# Side-chain swaps in an antibody Fv against a Myb/SANT-like domain-containing protein

The target was a Myb/SANT-like domain-containing protein from Asteroideae.

Target sequence: MKNKYDSMRKEYNLWKSLKNGETGLGWNESTKQLNCSDEWWKRKIQENPKVLAIQNNQPSIQLQEEWDQLFGEM

Starting Fv, numbered sequentially along each chain: VH: QVQLVQSGAEVRKPGASVKVSCKASGDRFSIYAYSWVRQAPGQGLEWMGSIILLFDDTAYAQKFQGRVTITADESTSTAYMELSSLRSEDTAIYYCARVFPSYMYIDSWGKGTLVTVSS VL: DIQMTQSPSTLSASIGDRVTITCRASEGISNYLAWYQQKPGKAPKLLIYKASTLQSGAPSRFSGSGSGTDFTLTISSLQPDDFATYYCQQGDSALLTFGGGTKLEIK

Co-folded model of the target and the binder:
């Protein structure tokens, strides 16, 4: 239970950091997805290898909404 | 800004139990975690456990597992910590702490409740 | 459990000094580190979260740095109000742990 909680919030935090680090140009508002260049992704993966998992499978719109309810600092 | 208002000082004998309350005001109670952190005289901060309200779950430090119970009442926005089988080394100030769940850091502390255990 | 080792345990410094306090985690904690200030007879208060983000209302002379296992709290020019005990805390695990504390005394 604790391990699931910790891994979920870390996945959310990583996703949020990528989204907040790319404003405007790479963010597609209609799909709620990051459409960034290969160079951008390579750089982010070099900074944190766990980013590869997000590049391969970005969270759905529904999951993003659920995460914001659970972990949002609003 | 949130205020965490804790119940008053307690005196207990060894072997007894104590229950401390922590009322959160002016905020959405259920979206946070609430931790209990104690500080014995002249000592550092010691995390005891947390309740994570949206997940309806608790986590306890191994040292206190089996002696501590952390609960919450959402209708009164109040968290509770109960410590049983008290010993003299449990004499400490007990702090309630509001925790942001994403990064698990404490943004607000109660003023503390002194619990004295003496024969 | 993740152990947090703070050093020094006590530090004497003069007003105007640059002060550095360190915190080391027993395993990588990314940026899941917070710093708290506690004055005698008072509850702790948050200074820094996410290793380097200054809490609203905290003086700008405080800064945090580090990632992974090694973290630093810096006071650029020590003021009388900074006389306190400082604690780091990891939040990488929901089983939170604090460093042992650093008591900052004015020389």
């Amino acid at each position: 239970m604790k391990n699931k909680y910790d891994s979920m919030r870390k996945e959310y935090n990583l996703w949020k950091s990528l989204k907040n680090g790319e404003t405007g140009l790479g963010w597609n508002e209609s799909t709620k997805q990051l459409n960034c260049s290969d160079e951008w992704w390579k750089r982010k993966i070099q900074e944190n290898p766990k980013v590869l998992a997000i590049q391969n499978n970005q969270p759905s719109i529904q999951l993003q909404e659920e995460w914001d309810q659970l972990f949002g600092e609003m | 800004q949130v205020q965490l208002v804790q119940s008053g000082a307690e005196v207990r004998k060894p072997g007894a139990s104590v229950k401390v309350s922590c009322k959160a005001s002016g905020d959405r109670f259920s979206i946070y975690a609430y931790s209990w952190v104690r500080q014995a005289p002249g000592q550092g901060l010691e995390w005891m456990g947390s309740i994570i309200l949206l997940f309806d779950d608790t986590a306890y430090a191994q040292k206190f597992q089996g002696r501590v119970t952390i609960t919450a009442d959402e209708s009164t926005s109040t968290a509770y910590m109960e410590l049983s089988s008290l010993r003299s080394e449990d004499t400490a100030i007990y702090y309630c702490a509001r925790v942001f769940p994403s990064y698990m850091y404490i943004d607000s502390w109660g003023k503390g409740t002194l619990v004295t255990v003496s024969s | 459990d993740i152990q947090m080792t703070q050093s020094p345990s006590t530090l004497s410094a003069s007003i105007g000094d640059r002060v550095t306090i360190t915190c080391r985690a027993s395993e990588g904690i990314s940026n899941y580190l917070a710093w708290y200030q506690q004055k005698p007879g008072k509850a702790p208060k948050l200074l820094i979260y996410k290793a380097s983000t200054l809490q609203s209302g905290a003086p700008s002379r405080f800064s945090g740095s580090g990632s992974g296992t090694d973290f630093t709290l810096t006071i650029s020019s020590l003021q009388p109000d900074d006389f306190a005990t400082y604690y780091c805390q990891q939040g990488d695990s929901a089983l939170l742990t604090f460093g042992g504390g650093t008591k900052l005394e004015i020389k």

All structures and outcomes here were computed, and none has been tested by experiment.

## Trial 1

VL Ala94Tyr enlarged a CDR-L3 residue that lay against target Tyr5 and hydrogen-bonded through its backbone to target Asp6. The swap was predicted to be strongly deleterious, leaving the starting design as the parent, the best so far. The variant could not be placed reliably on the target, so no contacts explained the loss.

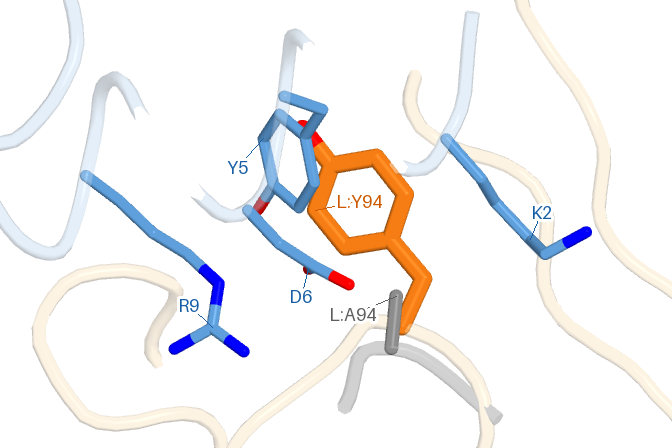
VL Ala94Tyr overlaid on the parent's pose near target Tyr5 and Asp6, with the old side chain gray, the new one orange and target residues blue. The close-ups each come from a single predicted structure, whose polar contacts are dashed; a bond that most other predictions lack is treated as absent in the text.

## Trial 2

VH Tyr103Gly + VL Asp92Tyr + VL Ala94Ser altered both CDR3 loops. Tyr103 had touched target Asn13, Asp92 had formed a salt bridge with target Lys10, and Ala94 had met target Tyr5 and Asp6. The combination was predicted to be strongly deleterious. No dependable pose emerged. Losing the charge pair may have contributed, though it was not tested alone.

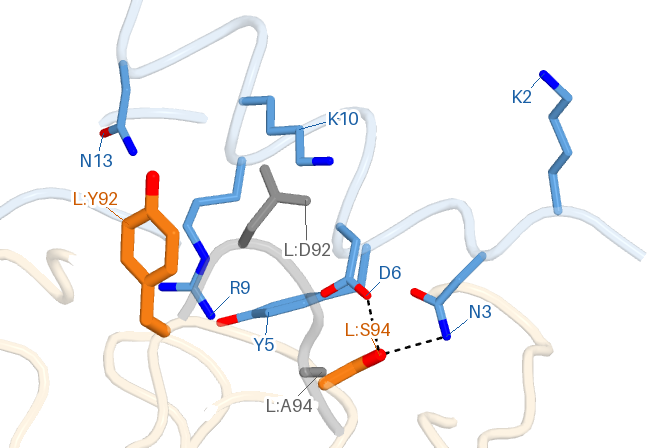
VL Ala94Ser + VL Asp92Tyr beside target Tyr5, Asp6, Arg9 and Lys10.

## Trial 3

VH Phe100Tyr + VH Tyr103Arg + VL Tyr32Arg replaced three aromatic residues. Phe100 had rested on target Glu73, both tyrosines had contacted target Asn13, and Tyr32 had also touched target Lys10. The set was predicted to be deleterious.

The Fv shifted, with VH Tyr100 losing steady contact and VH Arg103 bonding to the backbone of target Gly72, Glu73 and Met74. VL Arg32 landed near target Arg9, where the like charges probably repelled.

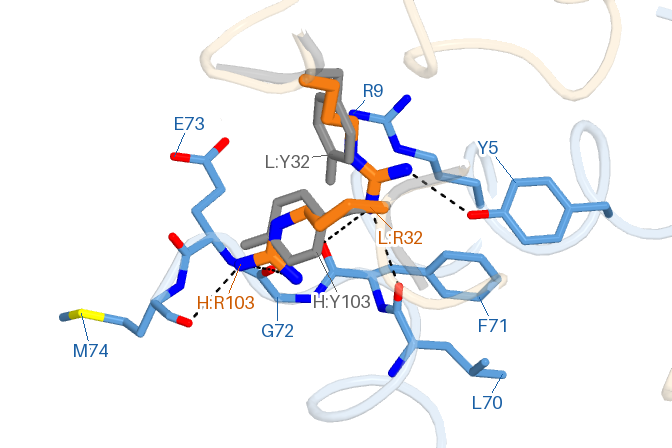
VL Tyr32Arg + VH Tyr103Arg near target Arg9 and Glu73, with the parent overlaid on the variant's pose.

## Trial 4

VH Ile31Lys put a long, positive side chain at a CDR-H1 position that had only grazed target Met74. It was predicted to be beneficial, and the variant became the parent. Lys31 hydrogen-bonded to the backbone of target Asp68, Gln69 and Gly72. This stretch ends a helix, where exposed carbonyl oxygens suit an ammonium group, so the lysine probably acted as a cap and added an anchor.

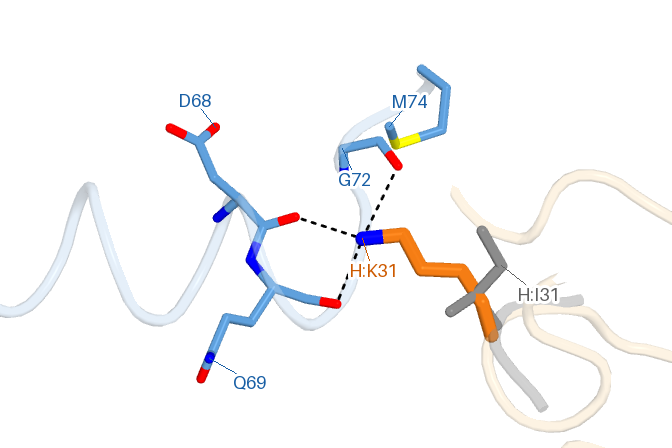
VH Ile31Lys with target Asp68, Gln69, Gly72 and Met74.

## Trial 5

Next came VH Lys31Tyr + VH Phe55Tyr + VH Ser102Thr. Lys31 had held the helix end, and Phe55 in CDR-H2 had covered target Tyr5, Met8, Leu70 and Phe71. Ser102 had touched target Tyr12 while its backbone bonded to target Arg9 and Asn13. Together the swaps were predicted to be strongly deleterious.

In a shifted pose, Tyr31 met target Met8 and Glu11, Tyr55 met target Met1 and Tyr5, and Thr102 bonded to target Glu66. These contacts apparently could not replace the old ones.

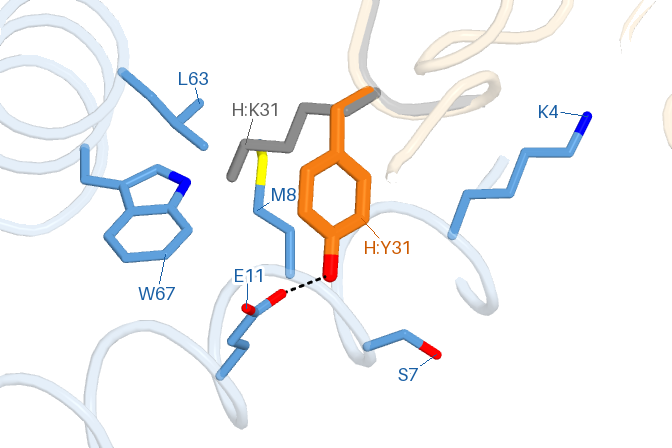
VH Lys31Tyr near target Met8 and Glu11, with the parent overlaid on the variant's pose.

## Trial 6

VL Ala94Tyr returned, now on the parent carrying VH Lys31, where the alanine still contacted target Tyr5 and Asp6. It was predicted to be neutral and was not kept. Tyr94 preserved the backbone bond to Asp6 and lay against both target residues. The failure in Trial 1 therefore reflected no absolute size limit, and the lysine anchor may have helped the Fv accommodate the ring.

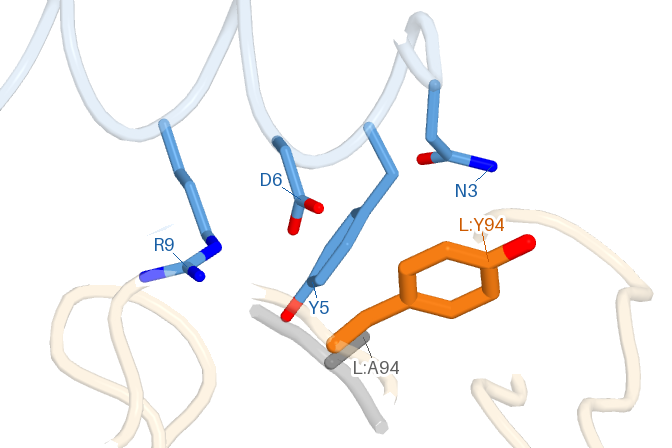
VL Ala94Tyr with target Asn3, Tyr5, Asp6 and Arg9.

## Trial 7

VH Tyr103Phe + VH Tyr105Ala + VL Leu95Tyr changed residues that had, respectively, touched target Asn13, brushed target Glu73 and leaned on target Lys2. The result was predicted to be deleterious. Phe103 only skimmed target Arg9 and Asn13, the other two made no lasting contact, and VH Lys31 lost its bond to target Asp68. Several small losses may have added up.

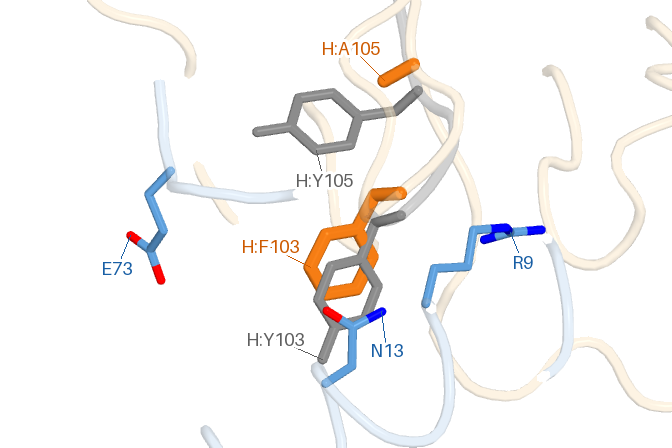
VH Tyr103Phe + VH Tyr105Ala with target Arg9, Asn13 and Glu73.

## Trial 8

VH Phe100Leu + VH Ser102Ala + VL Gly91Ser involved both CDR3 loops. Phe100 had rested on target Glu73, Ser102 had contacted target Arg9, Tyr12 and Asn13, and the Gly91 backbone had bonded to target Arg9. The combination was predicted to be beneficial, and all three swaps joined VH Lys31 in the parent.

Those contacts all survived, and Ala102 also touched target Phe71. A small nonpolar side chain plausibly suited the space beside two aromatic rings, but no single swap could be credited.

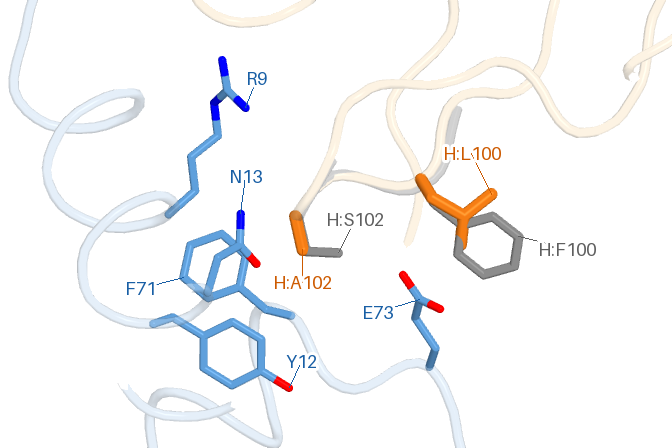
VH Ser102Ala + VH Phe100Leu with target Tyr12, Phe71 and Glu73.

## Trial 9

VH Phe55Glu + VL Tyr32Phe + VL Ser91Lys introduced two charges and removed a phenolic hydroxyl. Phe55 had covered the hydrophobic patch around target Met8, Tyr32 had hydrogen-bonded to target Asn13, and Ser91 to target Arg9. This set was predicted to be strongly deleterious. No reliable pose was found. A carboxylate on a nonpolar surface and a lysine near an arginine were both plausible costs.

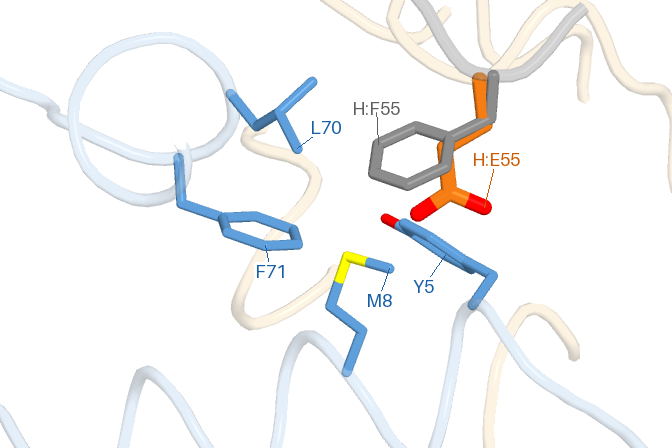
VH Phe55Glu overlaid on the parent's pose beside target Tyr5, Met8, Leu70 and Phe71.

## Trial 10

The swaps were VH Pro101Tyr + VL Ser91Leu + VL Asp92Glu. Pro101 had touched target Phe71 and bonded through its backbone to target Tyr5. Both VL residues had held target Arg9, and Asp92 also target Lys10. The variant was predicted to be strongly deleterious. Its placement was too uncertain to interpret, though three larger side chains may have disturbed loops that relied on close backbone contact.

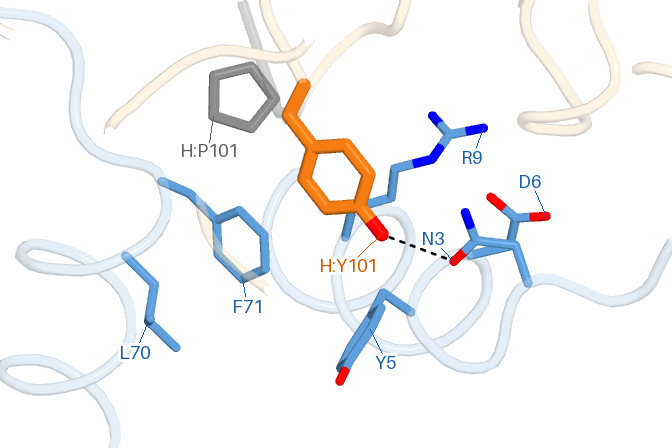
VH Pro101Tyr with target Tyr5, Arg9, Leu70 and Phe71.

## Trial 11

VH Tyr105Arg replaced a CDR-H3 residue in marginal contact with target Glu73. The swap was predicted to be strongly deleterious. Arg105 found no steady partner, the Fv shifted, and VH Lys31 lost all its bonds to the helix end. The tyrosine may have supported the loop's shape, which would also fit the loss when alanine replaced it in Trial 7.

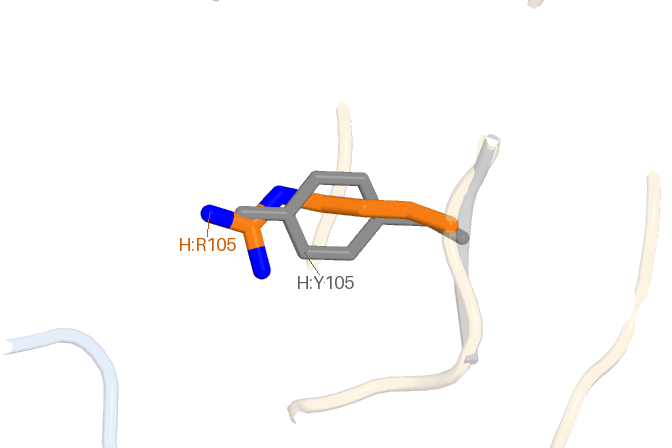
VH Tyr105Arg with the parent overlaid on the variant's pose and no target residue near enough to draw.

## Trial 12

VH Lys31Ile + VH Ala102Ser + VL Ser91Gln restored two starting residues and lengthened a third. Lys31 had capped the target helix, Ala102 had sat against target Tyr12 and Phe71, and Ser91 had bonded to target Arg9. The trio was predicted to be strongly deleterious.

Ser102 and Gln91 kept the parent's contacts, whereas Ile31 made no stable ones. The missing cap was thus the likeliest cause, although the other swaps could not be cleared.

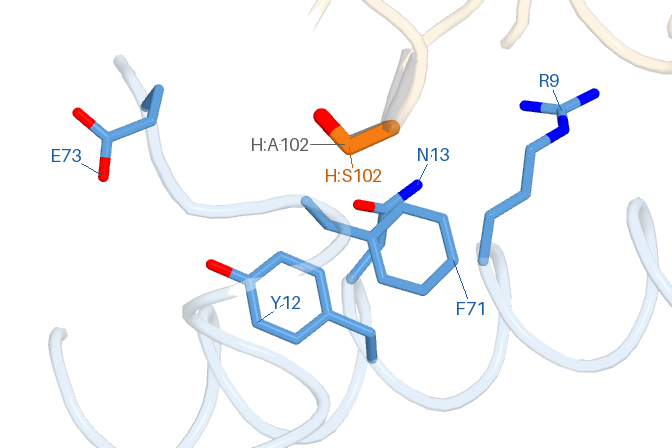
VH Ala102Ser with target Arg9, Tyr12, Asn13 and Phe71.

## Trial 13

VH Phe55Arg exchanged the ring covering target Tyr5, Met8, Leu70 and Phe71 for a flexible cation. It was predicted to be deleterious. Arg55 retained only Tyr5 and Leu70. VH Pro101 and VH Met104 also lost interactions with target Tyr5, and VH Ala102 with target Phe71. The phenyl ring seemed both to fill the patch and to steady the neighboring CDR-H3 contacts.

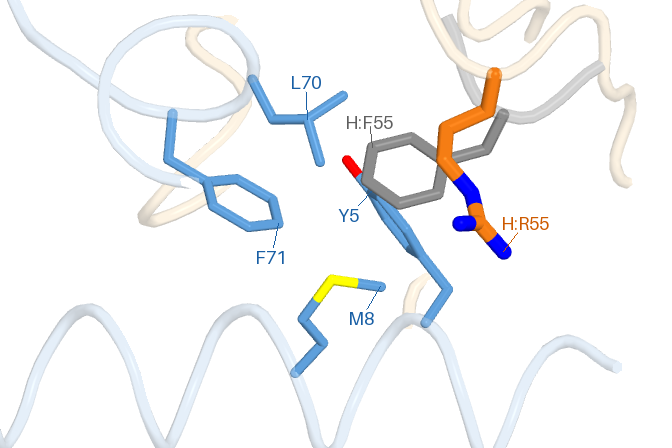
VH Phe55Arg with target Tyr5, Met8, Leu70 and Phe71.

## Trial 14

VH Ile52Val + VH Phe55Trp + VH Tyr103Arg changed residues that had touched target Tyr5, the hydrophobic patch and target Asn13, respectively. The combination was predicted to be strongly deleterious.

The Fv moved, bringing Val52 to target Leu70, extending Trp55 to target Lys4 and Trp67, and pairing Arg103 with target Glu73. VH Lys31 lost its bonds to target Asp68 and Gly72. Broader packing and a new salt bridge apparently did not compensate for the displacement.

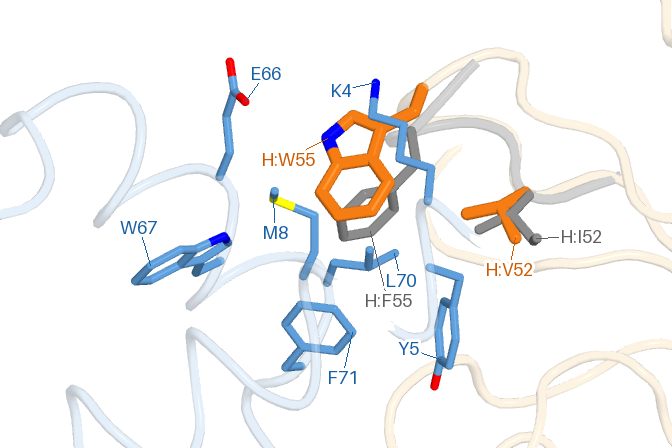
VH Phe55Trp + VH Ile52Val near target Tyr5, Trp67 and Leu70, with the parent overlaid on the variant's pose.

## Trial 15

VH Asp57His + VH Pro101Gln + VL Asp92Glu came next. Asp57 had grazed target Asn3, Pro101 had contacted target Tyr5 and Phe71, and Asp92 had paired with target Lys10. These swaps were predicted to be strongly deleterious.

The pose changed, and Glu92 formed its salt bridge with target Arg9 instead. His57 stayed marginal, Gln101 no longer touched target Phe71, and VH Lys31 released the helix end. The longer acid or the loss of proline's rigidity may have misaligned the loops.

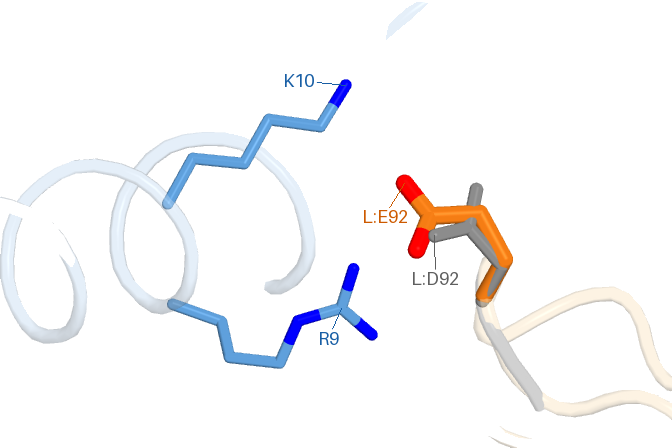
VL Asp92Glu near target Arg9 and Lys10, with the parent overlaid on the variant's pose.

## Trial 16

VH Ala102Gln lengthened a residue that had sat against target Tyr12 and Phe71, with backbone bonds to target Arg9 and Asn13. It was predicted to be strongly deleterious. Gln102 kept these contacts and added a hydrogen bond to Asn13, so its own contacts did not explain the result. VH Lys31 lost target Asp68 and VH Pro101 lost target Phe71, suggesting that the bulk was accommodated at a cost elsewhere.

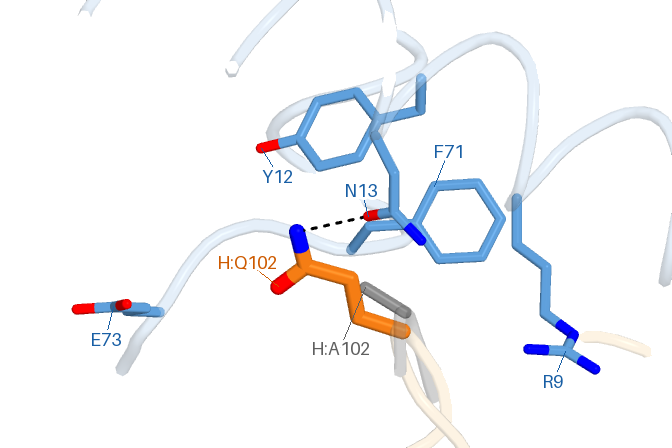
VH Ala102Gln with target Arg9, Tyr12, Asn13 and Phe71.

## Trial 17

VH Ala102Val placed a branched, nonpolar side chain at the same site beside target Tyr12 and Phe71. The swap was predicted to be strongly deleterious. Val102 still touched both rings but lost the backbone bond to target Asn13, and the same VH Lys31 and Pro101 contacts disappeared as with glutamine. Since polar and nonpolar replacements both fared badly, size was the likely constraint.

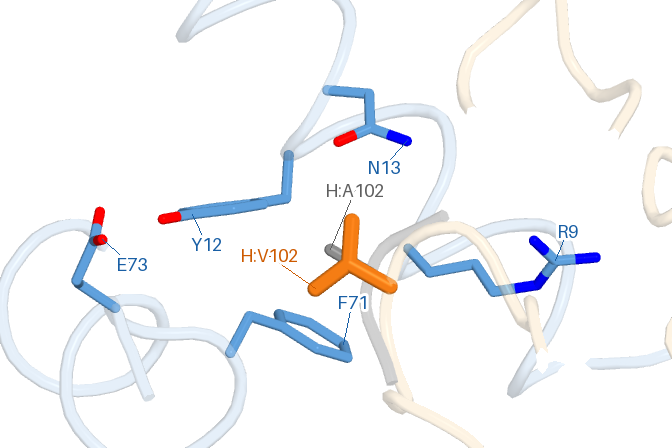
VH Ala102Val with target Arg9, Tyr12, Asn13 and Phe71.

## The final design and what the predictions favored

The best design came from Trial 8 and carried VH Ile31Lys + VH Phe100Leu + VH Ser102Ala + VL Gly91Ser. Together these swaps were predicted to be strongly beneficial relative to the start, with moderate confidence in the modelled interface.

Final sequence: VH: QVQLVQSGAEVRKPGASVKVSCKASGDRFSKYAYSWVRQAPGQGLEWMGSIILLFDDTAYAQKFQGRVTITADESTSTAYMELSSLRSEDTAIYYCARVLPAYMYIDSWGKGTLVTVSS VL: DIQMTQSPSTLSASIGDRVTITCRASEGISNYLAWYQQKPGKAPKLLIYKASTLQSGAPSRFSGSGSGTDFTLTISSLQPDDFATYYCQQSDSALLTFGGGTKLEIK

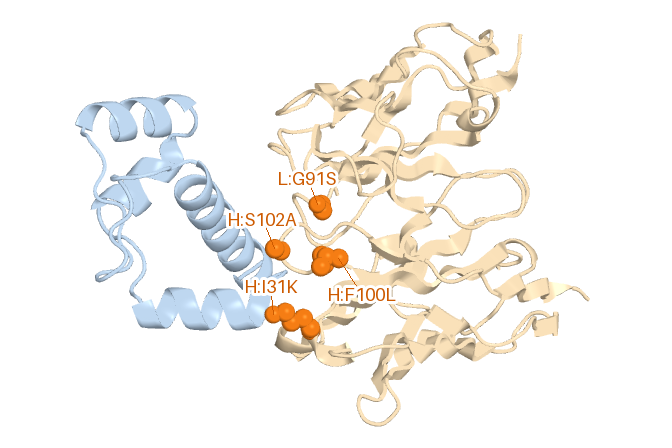
The final complex, with the target pale blue, the Fv pale orange and side chains that differ from the start as orange spheres.

The predictions favored lysine at VH 31, bonding to the target backbone at Asp68, Gln69 and Gly72. This was the only gain traced to a single swap. They also favored phenylalanine at VH 55 over the patch of target Tyr5, Met8, Leu70 and Phe71, flanked by nonpolar VH Ile52, Leu54, Pro101 and Met104. VH 102 suited a very small residue, with alanine in the best design, while VH Leu100 lay against target Glu73.

On the VL side, the favored arrangement had the backbones of Ser91, Asp92 and Ala94 bonding along the target helix at Asp6, Arg9 and Lys10. VL Asp92 supplied a short acid for target Lys10, and VL Tyr32 and VH Tyr103 met target Asn13.

The predictions argued against charge at VH 55, bulk at VH 102 and replacing VH Tyr105, despite its slight contact. Positive residues near target Arg9 also looked unfavorable, though they were only tested alongside other swaps. Every variant that shifted the pose fared worse, whatever new contacts it gained.